Fitting an antibody to a bacterial excisionase

This site poses a problem of mixed chemistry: acidic and basic side chains lie among aromatic and aliphatic ones, largely on helices, and a binder must accommodate them all. The target is an excisionase from Bacilli, possibly a single domain of it, and the binder is an antibody Fv. All structures and changes in binding here come from computation, not experiment.

Target: MKVILARTIELPQAWMAKDEAIVYFGYRLHKPLFQKLLKEFKEHKDYKDGYRLVTSNLPIINIQLFDKFLIWREKNKYKINK

Starting antibody: VH: EVQLVESGGGLVKPGGSLKLSCAASGFTFSEYYMSWVRQTPEKRLEWVAMIEMSGSSKYYPDSVKGRFTISRDNAKNTLYLQMSSLRSEDTAMYYCARNRGPLLLYYWGQGTLVTVSS VL: DIQMTQSPASQSASLGESVTITCLASQTIKDRLAWYQQKPGKSPQLLIYAASLLADGVPSRFSGSGSGTKFSFKISSLQAEDFVSYYCQQMLQPPLTFGGGTKLEIK

This is the structural model for those sequences.
């Protein structure tokens, strides 16, 4: 039995499969935006640990770290001084 | 910082209409679901409308469906609630909220009061 | 529609004590529950989402737990500013529905 069946219920509470996260965060109709945000998240020095590959086919995202990343991104986008 | 400022509340007679506005700043408005939530004089909270980022999908509970219309103008960073066929039970403080995803009401405005009375 | 039953409606406590507030969902909502604080004359503010995750900037004396249909919200070491109102909200599906609220009063 592959881990794919486990992602529906058995993932840790703070973690979500990527395909589920796109719906949870509301990006289902905005996939290019989600992919851009996810790339920035994976490459962020402070938040990159919120992205994990359980297998080569099952990326999971830490919900709270992704939220913190989005808040960080907004603050940096609206700074007066770079 | 995220700011949401509602306006357009007031006194209106039953059967009347009113349009609320919510001016948004401090974030990229077009990237977020937005909601209207009301709080009755009895302090009960009731979600009344939600709109998708582009405005393509709108959601309502049965209590207001057909009477309220949510809309947004992403160029003006403004959320709207058109209310018609108002009833006394619609009397409430109306809050604008920025969702996190479609189901979480992360940031809330200060509210605008709507009173429906003869 | 998913009904949320919140208890107690009011609770008295002293500074430094701990309190627990409960929400029951009419059907399983997994871990999809949020908790809000509302100070008098102000709008609600998010404290906890996904049953147990603290929103940004929320003090660690606030905590949440539960899954399925029964959820708990706890404030440890009560501060003066904590004697306000609290609401739960299910975040599983529309229509978004709230508990009836709990007013926390200082003894």
């Amino acid at each position: 039995m592959k881990v794919i069946l486990a992602r529906t219920i058995e993932l840790p509470q703070a973690w979500m499969a990527k395909d589920e996260a796109i719906v949870y965060f509301g990006y289902r109709l905005h996939k290019p935006l989600f992919q851009k945000l996810l790339k920035e998240f994976k490459e962020h020095k402070d938040y990159k640990d919120g992205y994990r590959l359980v297998t080569s086919n099952l990326p999971i995202i830490n919900i709270q770290l992704f939220d913190k990343f989005l808040i960080w991104r907004e603050k940096n986008k609206y700074k007066i001084n770079k | 910082e995220v700011q949401l400022v509602e306006s357009g509340g007031g006194l209106v007679k039953p059967g009347g209409s009113l349009k609320l506005s919510c001016a948004a700043s401090g974030f990229t408005f077009s990237e977020y679901y937005m909601s209207w939530v009301r709080q009755t004089p009895e302090k009960r909270l009731e979600w009344v409308a939600m709109i998708e980022m582009s405005g393509s999908s709108k959601y309502y509970p049965d209590s207001v469906k057909g009477r309220f219309t949510i809309s947004r103008d992403n160029a003006k960073n403004t959320l709207y609630l058109q209310m018609s066929s108002l009833r006394s039970e619609d009397t409430a403080m109306y809050y604008c909220a920025r969702n996190r995803g479609p189901l979480l009401l992360y940031y809330w405005g200060q509210g605008t009061l709507v009173t429906v009375s003869s | 529609d998913i009904q949320m039953t919140q208890s107690p409606a009011s609770q008295s406590a002293s500074l430094g004590e701990s309190v627990t507030i409960t929400c029951l969902a009419s059907q399983t909502i997994k871990d999809r529950l949020a908790w809000y604080q509302q100070k008098p004359g102000k709008s609600p503010q998010l404290l906890i989402y996904a049953a147990s995750l603290l929103a940004d900037g929320v003090p660690s004396r606030f905590s949440g737990s539960g899954s399925g249909t029964k959820f708990s919200f706890k404030i440890s070491s009560l501060q003066a500013e904590d004697f306000v109102s609290y609401y739960c909200q299910q975040m599983l599906q529309p229509p978004l529905t709230f508990g009836g609220g709990t007013k926390l009063e200082i003894k």

Antibody residues are marked HC (heavy chain) or LC (light chain) and numbered sequentially along each chain; unmarked residues are the target's. Each mutant is made from the incumbent, the best design so far, and replaces it only if predicted to bind better.

HC Arg98 forms a salt bridge with Glu74, LC Arg32 pairs with Glu20 and lies against Tyr24, and LC Asp56 pairs with Lys68 beside Ile71. Is changing HC Arg98 to Asn, LC Arg32 to Lys and LC Asp56 to Asn an upgrade?

Result: Yes, a predicted upgrade, and the new incumbent. The salt bridges disappear, though LC Asn56 still touches Ile71. HC Thr28 gains hydrogen bonds to Glu74, which may compensate, although acidic HC Glu31 now sits near that carboxylate. No single change can be credited.

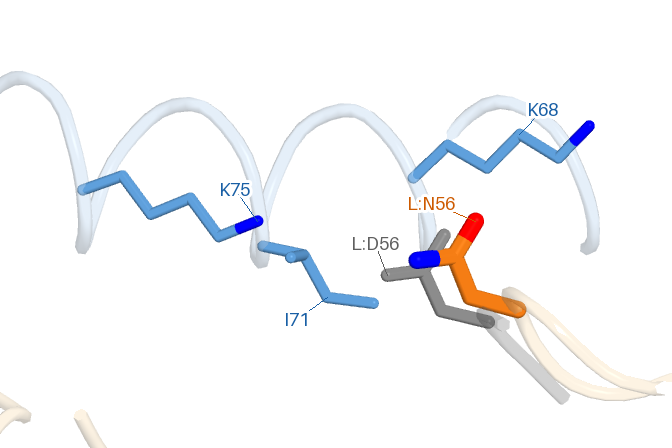
LC Asp56 to Asn near Lys68, Ile71 and Lys75, with the old side chain gray, the new orange and target residues blue. Each close-up shows one of several predicted models, with close polar atoms joined by dashes; the text goes by what most predictions agree on, which may be fewer bonds.

HC Phe27, in CDR-H1, rests against Glu74 and hydrogen-bonds through its backbone to Tyr78; LC Lys32 only grazes Met16 and Glu20. Is HC Phe27 to His with LC Lys32 to Arg an upgrade or a downgrade?

Result: An upgrade in predicted binding, so both carry forward. HC His27 loses the Tyr78 bond, but LC Arg32 recovers the Glu20 salt bridge. Arginine's broad guanidinium probably reaches this carboxylate better than lysine's amine.

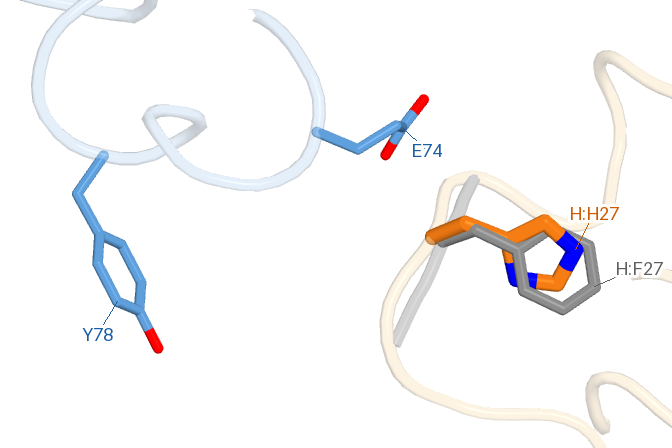
HC Phe27 to His beside Glu74 and Tyr78.

HC His27 touches Glu74, while HC Leu103, in CDR-H3, has no lasting target contact. How do HC His27 to Phe and HC Leu103 to Ala change binding?

Result: They boost predicted binding, and this mutant takes over. The Tyr78 backbone bond returns, and HC Tyr106 now hydrogen-bonds to Asp67 in place of LC Tyr49. HC Ala103 makes no steady contact, so any contribution from it is presumably indirect.

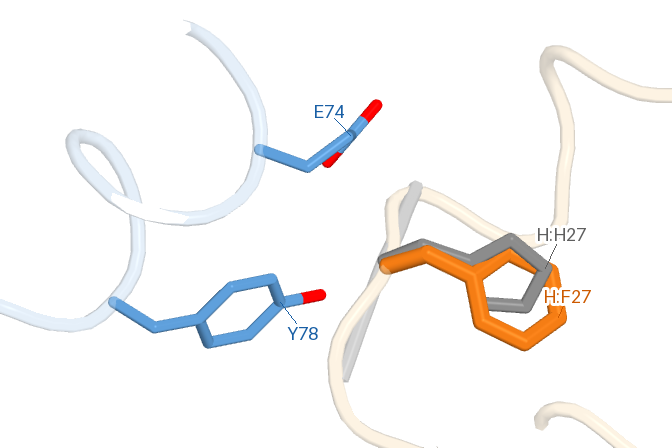
HC His27 to Phe beside Glu74 and Tyr78.

HC Gly26 brushes Glu74 and Tyr78; HC Met53, in CDR-H2, lies against Tyr27 and His30. Is HC Gly26 to Arg with HC Met53 to Asn likely to gain or lose affinity?

Result: Likely to lose it. HC Arg26 reaches Tyr78 but brings positive charge near Lys82, and the shorter, polar HC Asn53 loses Tyr27. Either could be costly.

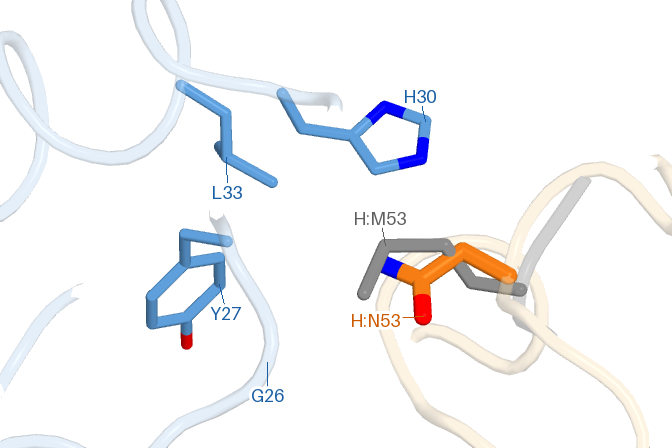
HC Met53 to Asn with Gly26, Tyr27, His30 and Leu33.

HC Thr28 hydrogen-bonds to Glu74 and Lys77. LC Tyr49, in the framework, contacts Gln64 and Asp67, and LC Leu53 contacts Ala14, Ile63 and Gln64. Where does a mutant with HC Thr28 to Trp, LC Tyr49 to Asn and LC Leu53 to Phe land?

Result: Far below the incumbent, as modelled. HC Trp28 leans on Arg73 and Lys77 without threonine's hydrogen bonds, LC Asn49 turns to Tyr24, and LC Phe53 trades Ile63 for Gln13. New bonds form elsewhere but apparently cannot offset the disruption.

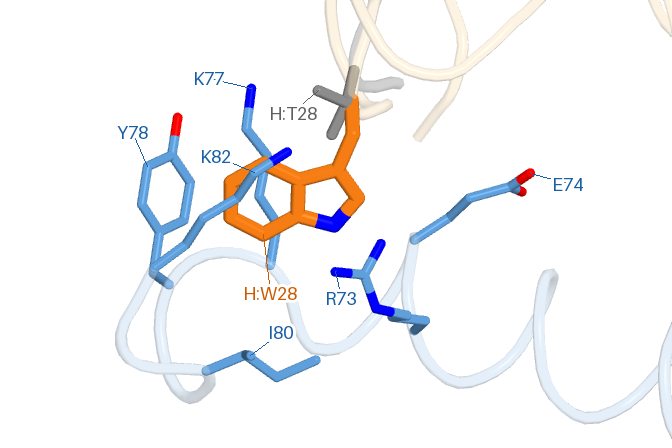
HC Thr28 to Trp with Arg73, Glu74, Lys77, Tyr78, Ile80 and Lys82.

HC Tyr32 lies against Glu74 and hydrogen-bonds to it; LC Leu53 covers Ala14, Ile63 and Gln64. Does HC Tyr32 to Leu with LC Leu53 to Met loosen the antibody's hold?

Result: Yes, the predicted hold weakens. HC Leu32, lacking ring and hydroxyl, leaves the target, and neighboring HC Phe27 and HC Glu31 also lose contacts. LC Met53 misses Ile63, which may suit branched leucine better.

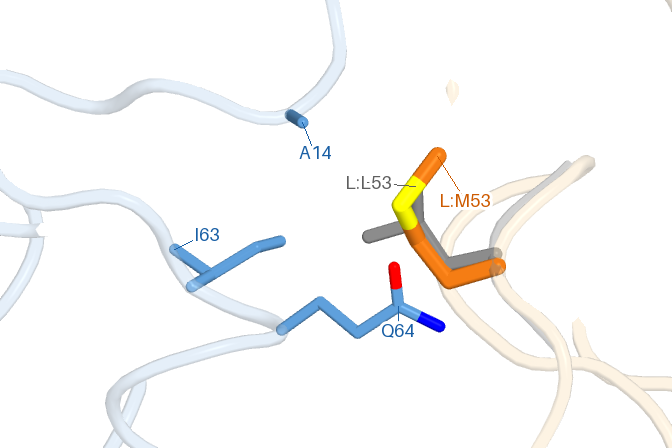
LC Leu53 to Met with Ala14, Ile63 and Gln64.

HC Phe27 engages Glu74 and Tyr78, LC Ala51 has no steady partner, and LC Asn56 touches Ile71. Are HC Phe27 to Met, LC Ala51 to Gly and LC Asn56 to Ser together an upgrade?

Result: No, a predicted downgrade. HC Met27 loses the Tyr78 bond and only skims Glu74, LC Ser56 hardly reaches Ile71, and LC Gly51 adds no contact. Thinner packing is a plausible cause.

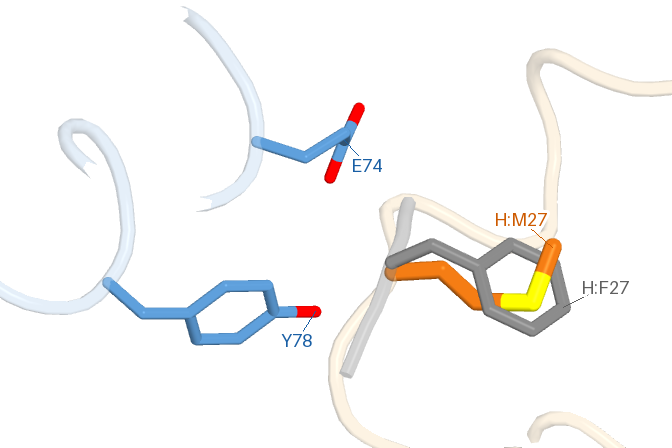
HC Phe27 to Met beside Glu74 and Tyr78.

HC Thr28 bonds to Glu74 and Lys77, HC Gly101 skims Tyr24, Phe25 and Gly26, and LC Arg32 meets Glu20 and Tyr24. Do HC Thr28 to Gln, HC Gly101 to Val and LC Arg32 to Phe make an upgrade or a downgrade?

Result: A large predicted downgrade, with no reliable placement of the antibody. Valine may crowd the space that glycine left, and phenylalanine cannot form a salt bridge, but these remain guesses.

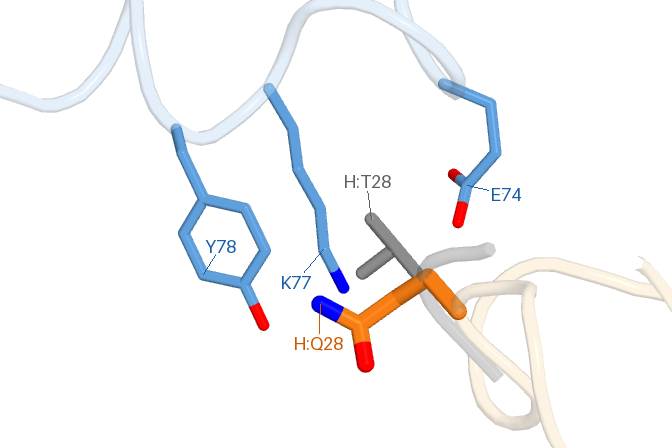
HC Thr28 to Gln with Glu74, Lys77 and Tyr78.

HC Tyr33 sits against Gly26, and LC Arg32 pairs with Glu20 alongside Tyr24. What do HC Tyr33 to Phe and LC Arg32 to Tyr do to binding?

Result: They sharply erode predicted binding. Both rings preserve the packing, but LC Tyr32 offers Glu20 only a neutral hydrogen bond. The lost charge probably matters, though the contacts hardly explain so large a drop.

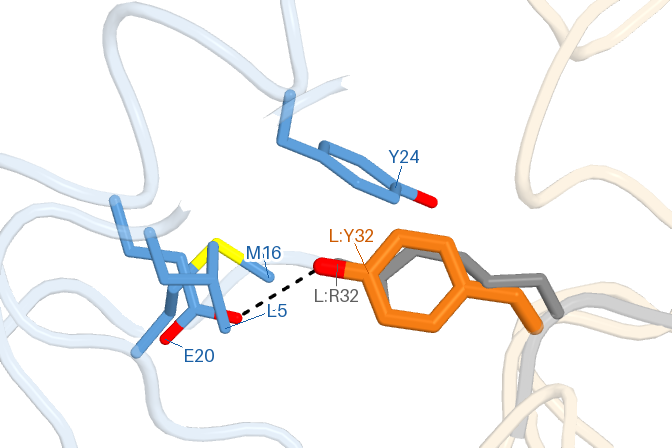
LC Arg32 to Tyr with Leu5, Met16, Glu20 and Tyr24.

HC Ser54 grazes His30, LC Asp31 has no stable contact, and LC Arg32 engages Glu20 and Tyr24. Should HC Ser54 to Asp, LC Asp31 to Asn and LC Arg32 to Tyr gain or lose affinity?

Result: They are expected to lose it. The first two add no contact, and HC Glu52 no longer nestles against His30. Tyrosine again replaces the Glu20 salt bridge with a hydrogen bond, and this shared loss suggests that Glu20 prefers a cation.

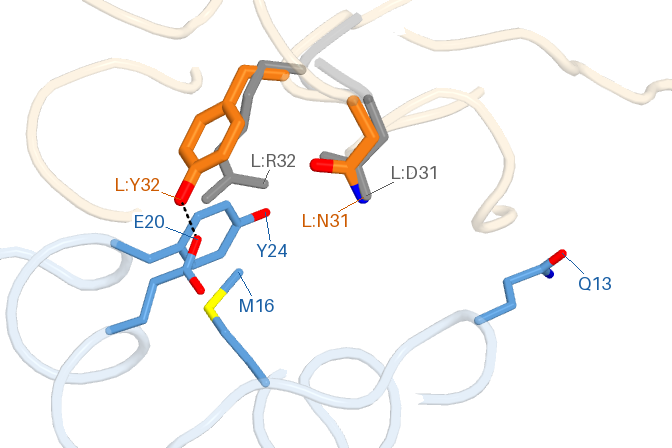
LC Arg32 to Tyr and LC Asp31 to Asn with Gln13, Met16, Glu20 and Tyr24.

HC Arg100, in CDR-H3, lies along Phe25 and Leu70 and pairs with Asp67; LC Ser52 hydrogen-bonds to Gln13. Where does HC Arg100 to His with LC Ser52 to Phe land?

Result: Below the incumbent in predicted binding. HC His100 hydrogen-bonds to Asp67 and touches Ile71 but abandons Phe25 and Leu70, while HC Tyr106 loses Asp67. LC Phe52 merely rests on Gln13 and Ala14. Histidine probably lacks the necessary reach and charge.

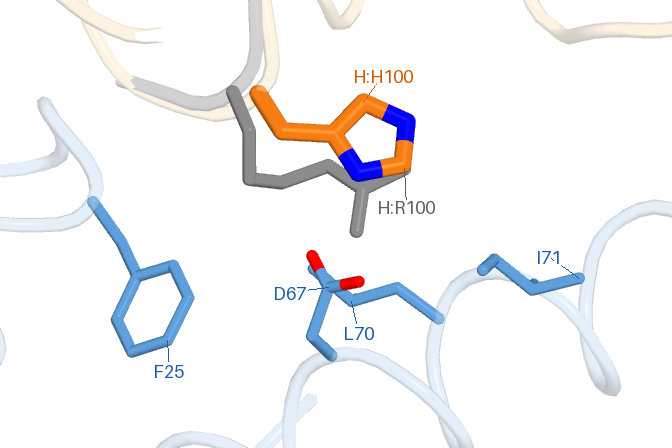
HC Arg100 to His with Phe25, Asp67, Leu70 and Ile71.

HC Tyr106 touches and hydrogen-bonds to Asp67, and LC Asn56 contacts Ile71. Does HC Tyr106 to Phe with LC Asn56 to Asp reduce the hold?

Result: Yes, the computed hold is reduced. Without a hydroxyl, HC Phe106 leaves Asp67 for Ile71. LC Asp56 regains the Lys68 salt bridge, which seems insufficient compensation.

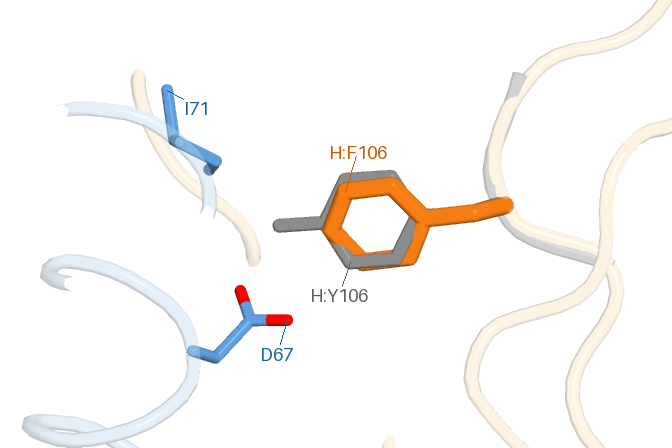
HC Tyr106 to Phe beside Asp67 and Ile71.

HC Phe27 and HC Tyr32 both touch Glu74, the former bonding to Tyr78 and the latter to Glu74 itself. Is HC Phe27 to Leu with HC Tyr32 to Phe an upgrade?

Result: No, it is modelled as a downgrade. HC Leu27 keeps the backbone bond but loses Glu74; HC Phe32 keeps its packing but cannot hydrogen-bond. Glu74 appears to favor both aromatic cover and a hydroxyl partner.

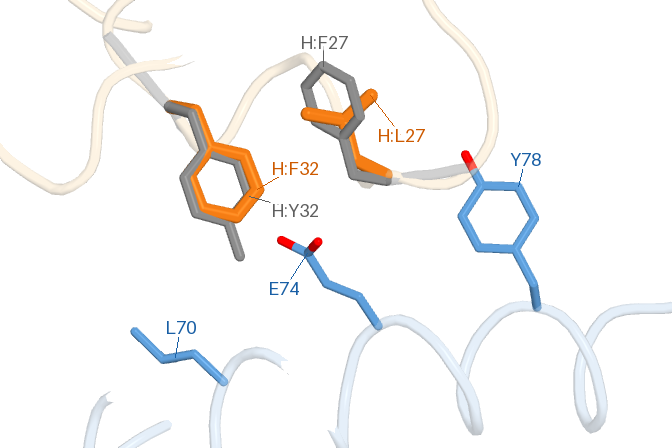
HC Phe27 to Leu and HC Tyr32 to Phe with Leu70, Glu74 and Tyr78.

HC Phe27 meets Glu74 and Tyr78. HC Glu31 touches Leu33 and pairs with Arg73 and Lys77, but sits near the like-charged Glu74. Is HC Phe27 to Ile with HC Glu31 to Phe an upgrade or a downgrade?

Result: Neither; the prediction is a sideways move, so the incumbent stays. HC Ile27 makes only glancing contacts. HC Phe31 forfeits the salt bridges but keeps Leu33, bonds through its backbone to Tyr27 and removes the repulsion, perhaps balancing the losses.

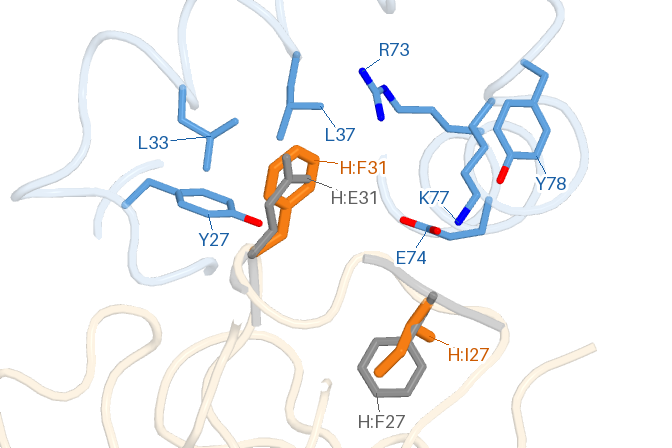
HC Glu31 to Phe and HC Phe27 to Ile with Tyr27, Leu33, Leu37, Arg73, Glu74, Lys77 and Tyr78.

HC Arg100 spans Phe25, Leu70 and Asp67, LC Tyr49 contacts Gln64 and Asp67, and LC Leu53 covers Ala14, Ile63 and Gln64. How do HC Arg100 to Lys, LC Tyr49 to Lys and LC Leu53 to Ile affect binding?

Result: Predicted binding falls steeply, and no dependable arrangement of the complex emerges. Positive charge near Asp67 seems insufficient by itself, though any of these changes could be responsible.

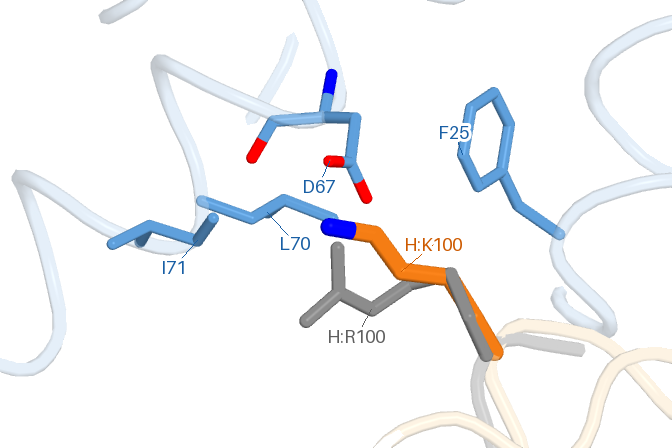
HC Arg100 to Lys, laid onto the incumbent's pose, with Phe25, Asp67, Leu70 and Ile71.

HC Gly26 lightly touches Glu74 and Tyr78, and HC Arg100 engages Phe25, Leu70 and Asp67. Is HC Gly26 to Leu with HC Arg100 to Tyr likely to gain or lose affinity?

Result: Likely to lose a great deal. The binding geometry is too uncertain to assign contacts. Every mutant replacing either residue has fared worse, suggesting that glycine's compactness or arginine's charged reach matters, and possibly both.

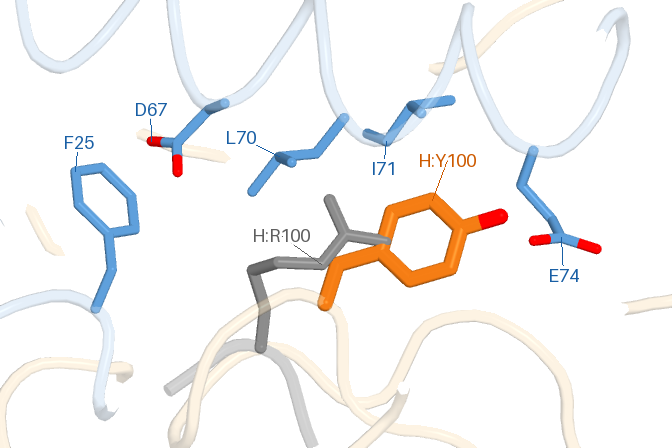
HC Arg100 to Tyr with Phe25, Asp67, Leu70, Ile71 and Glu74.

HC Tyr106 bonds to Asp67, and HC Tyr107 brushes Ile71. Where does HC Tyr106 to Val with HC Tyr107 to Ile land?

Result: Far below the incumbent, by prediction. Neither replacement contacts the target steadily, and LC Tyr49 also loses Asp67. The tyrosines may both supply contacts and support their neighbors.

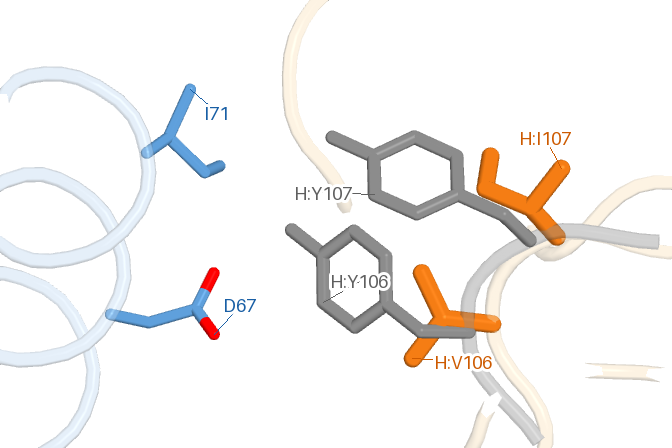
HC Tyr106 to Val and HC Tyr107 to Ile beside Asp67 and Ile71.

The best design overall is the third mutant, whose net changes are HC Arg98 to Asn, HC Leu103 to Ala and LC Asp56 to Asn. It is predicted to bind far better than the starting antibody, with moderate confidence in the modelled interface.

Final antibody: VH: EVQLVESGGGLVKPGGSLKLSCAASGFTFSEYYMSWVRQTPEKRLEWVAMIEMSGSSKYYPDSVKGRFTISRDNAKNTLYLQMSSLRSEDTAMYYCANNRGPALLYYWGQGTLVTVSS VL: DIQMTQSPASQSASLGESVTITCLASQTIKDRLAWYQQKPGKSPQLLIYAASLLANGVPSRFSGSGSGTKFSFKISSLQAEDFVSYYCQQMLQPPLTFGGGTKLEIK

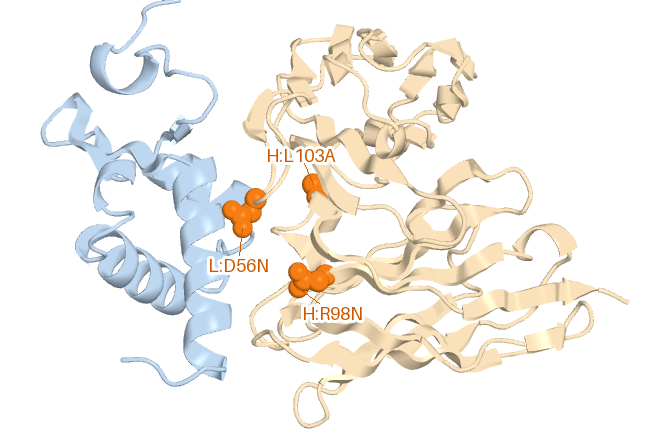
The final complex, with the target pale blue, the antibody pale orange and side chains differing from the start as orange spheres.

Although changes always came in groups, the predictions favor a consistent treatment of the target's carboxylates. Glu20 prefers LC Arg32. Asp67 suits HC Arg100, which also covers Phe25 and Leu70, together with the hydroxyl of HC Tyr106. Glu74 suits the hydroxyls of HC Thr28 and HC Tyr32 and the ring of HC Phe27. Around these, the predictions favor aromatic LC Tyr49, nonpolar HC Met53 against Tyr27 and His30, and LC Leu53 against Ala14 and Ile63.

They disfavor removing those hydroxyls, replacing either arginine with a ring, and adding bulk at HC Gly26 or HC Thr28. Salt bridges are not automatically gains: the best design does without those from HC Arg98 and LC Asp56, and a mutant lacking those of HC Glu31 is predicted to bind about as well.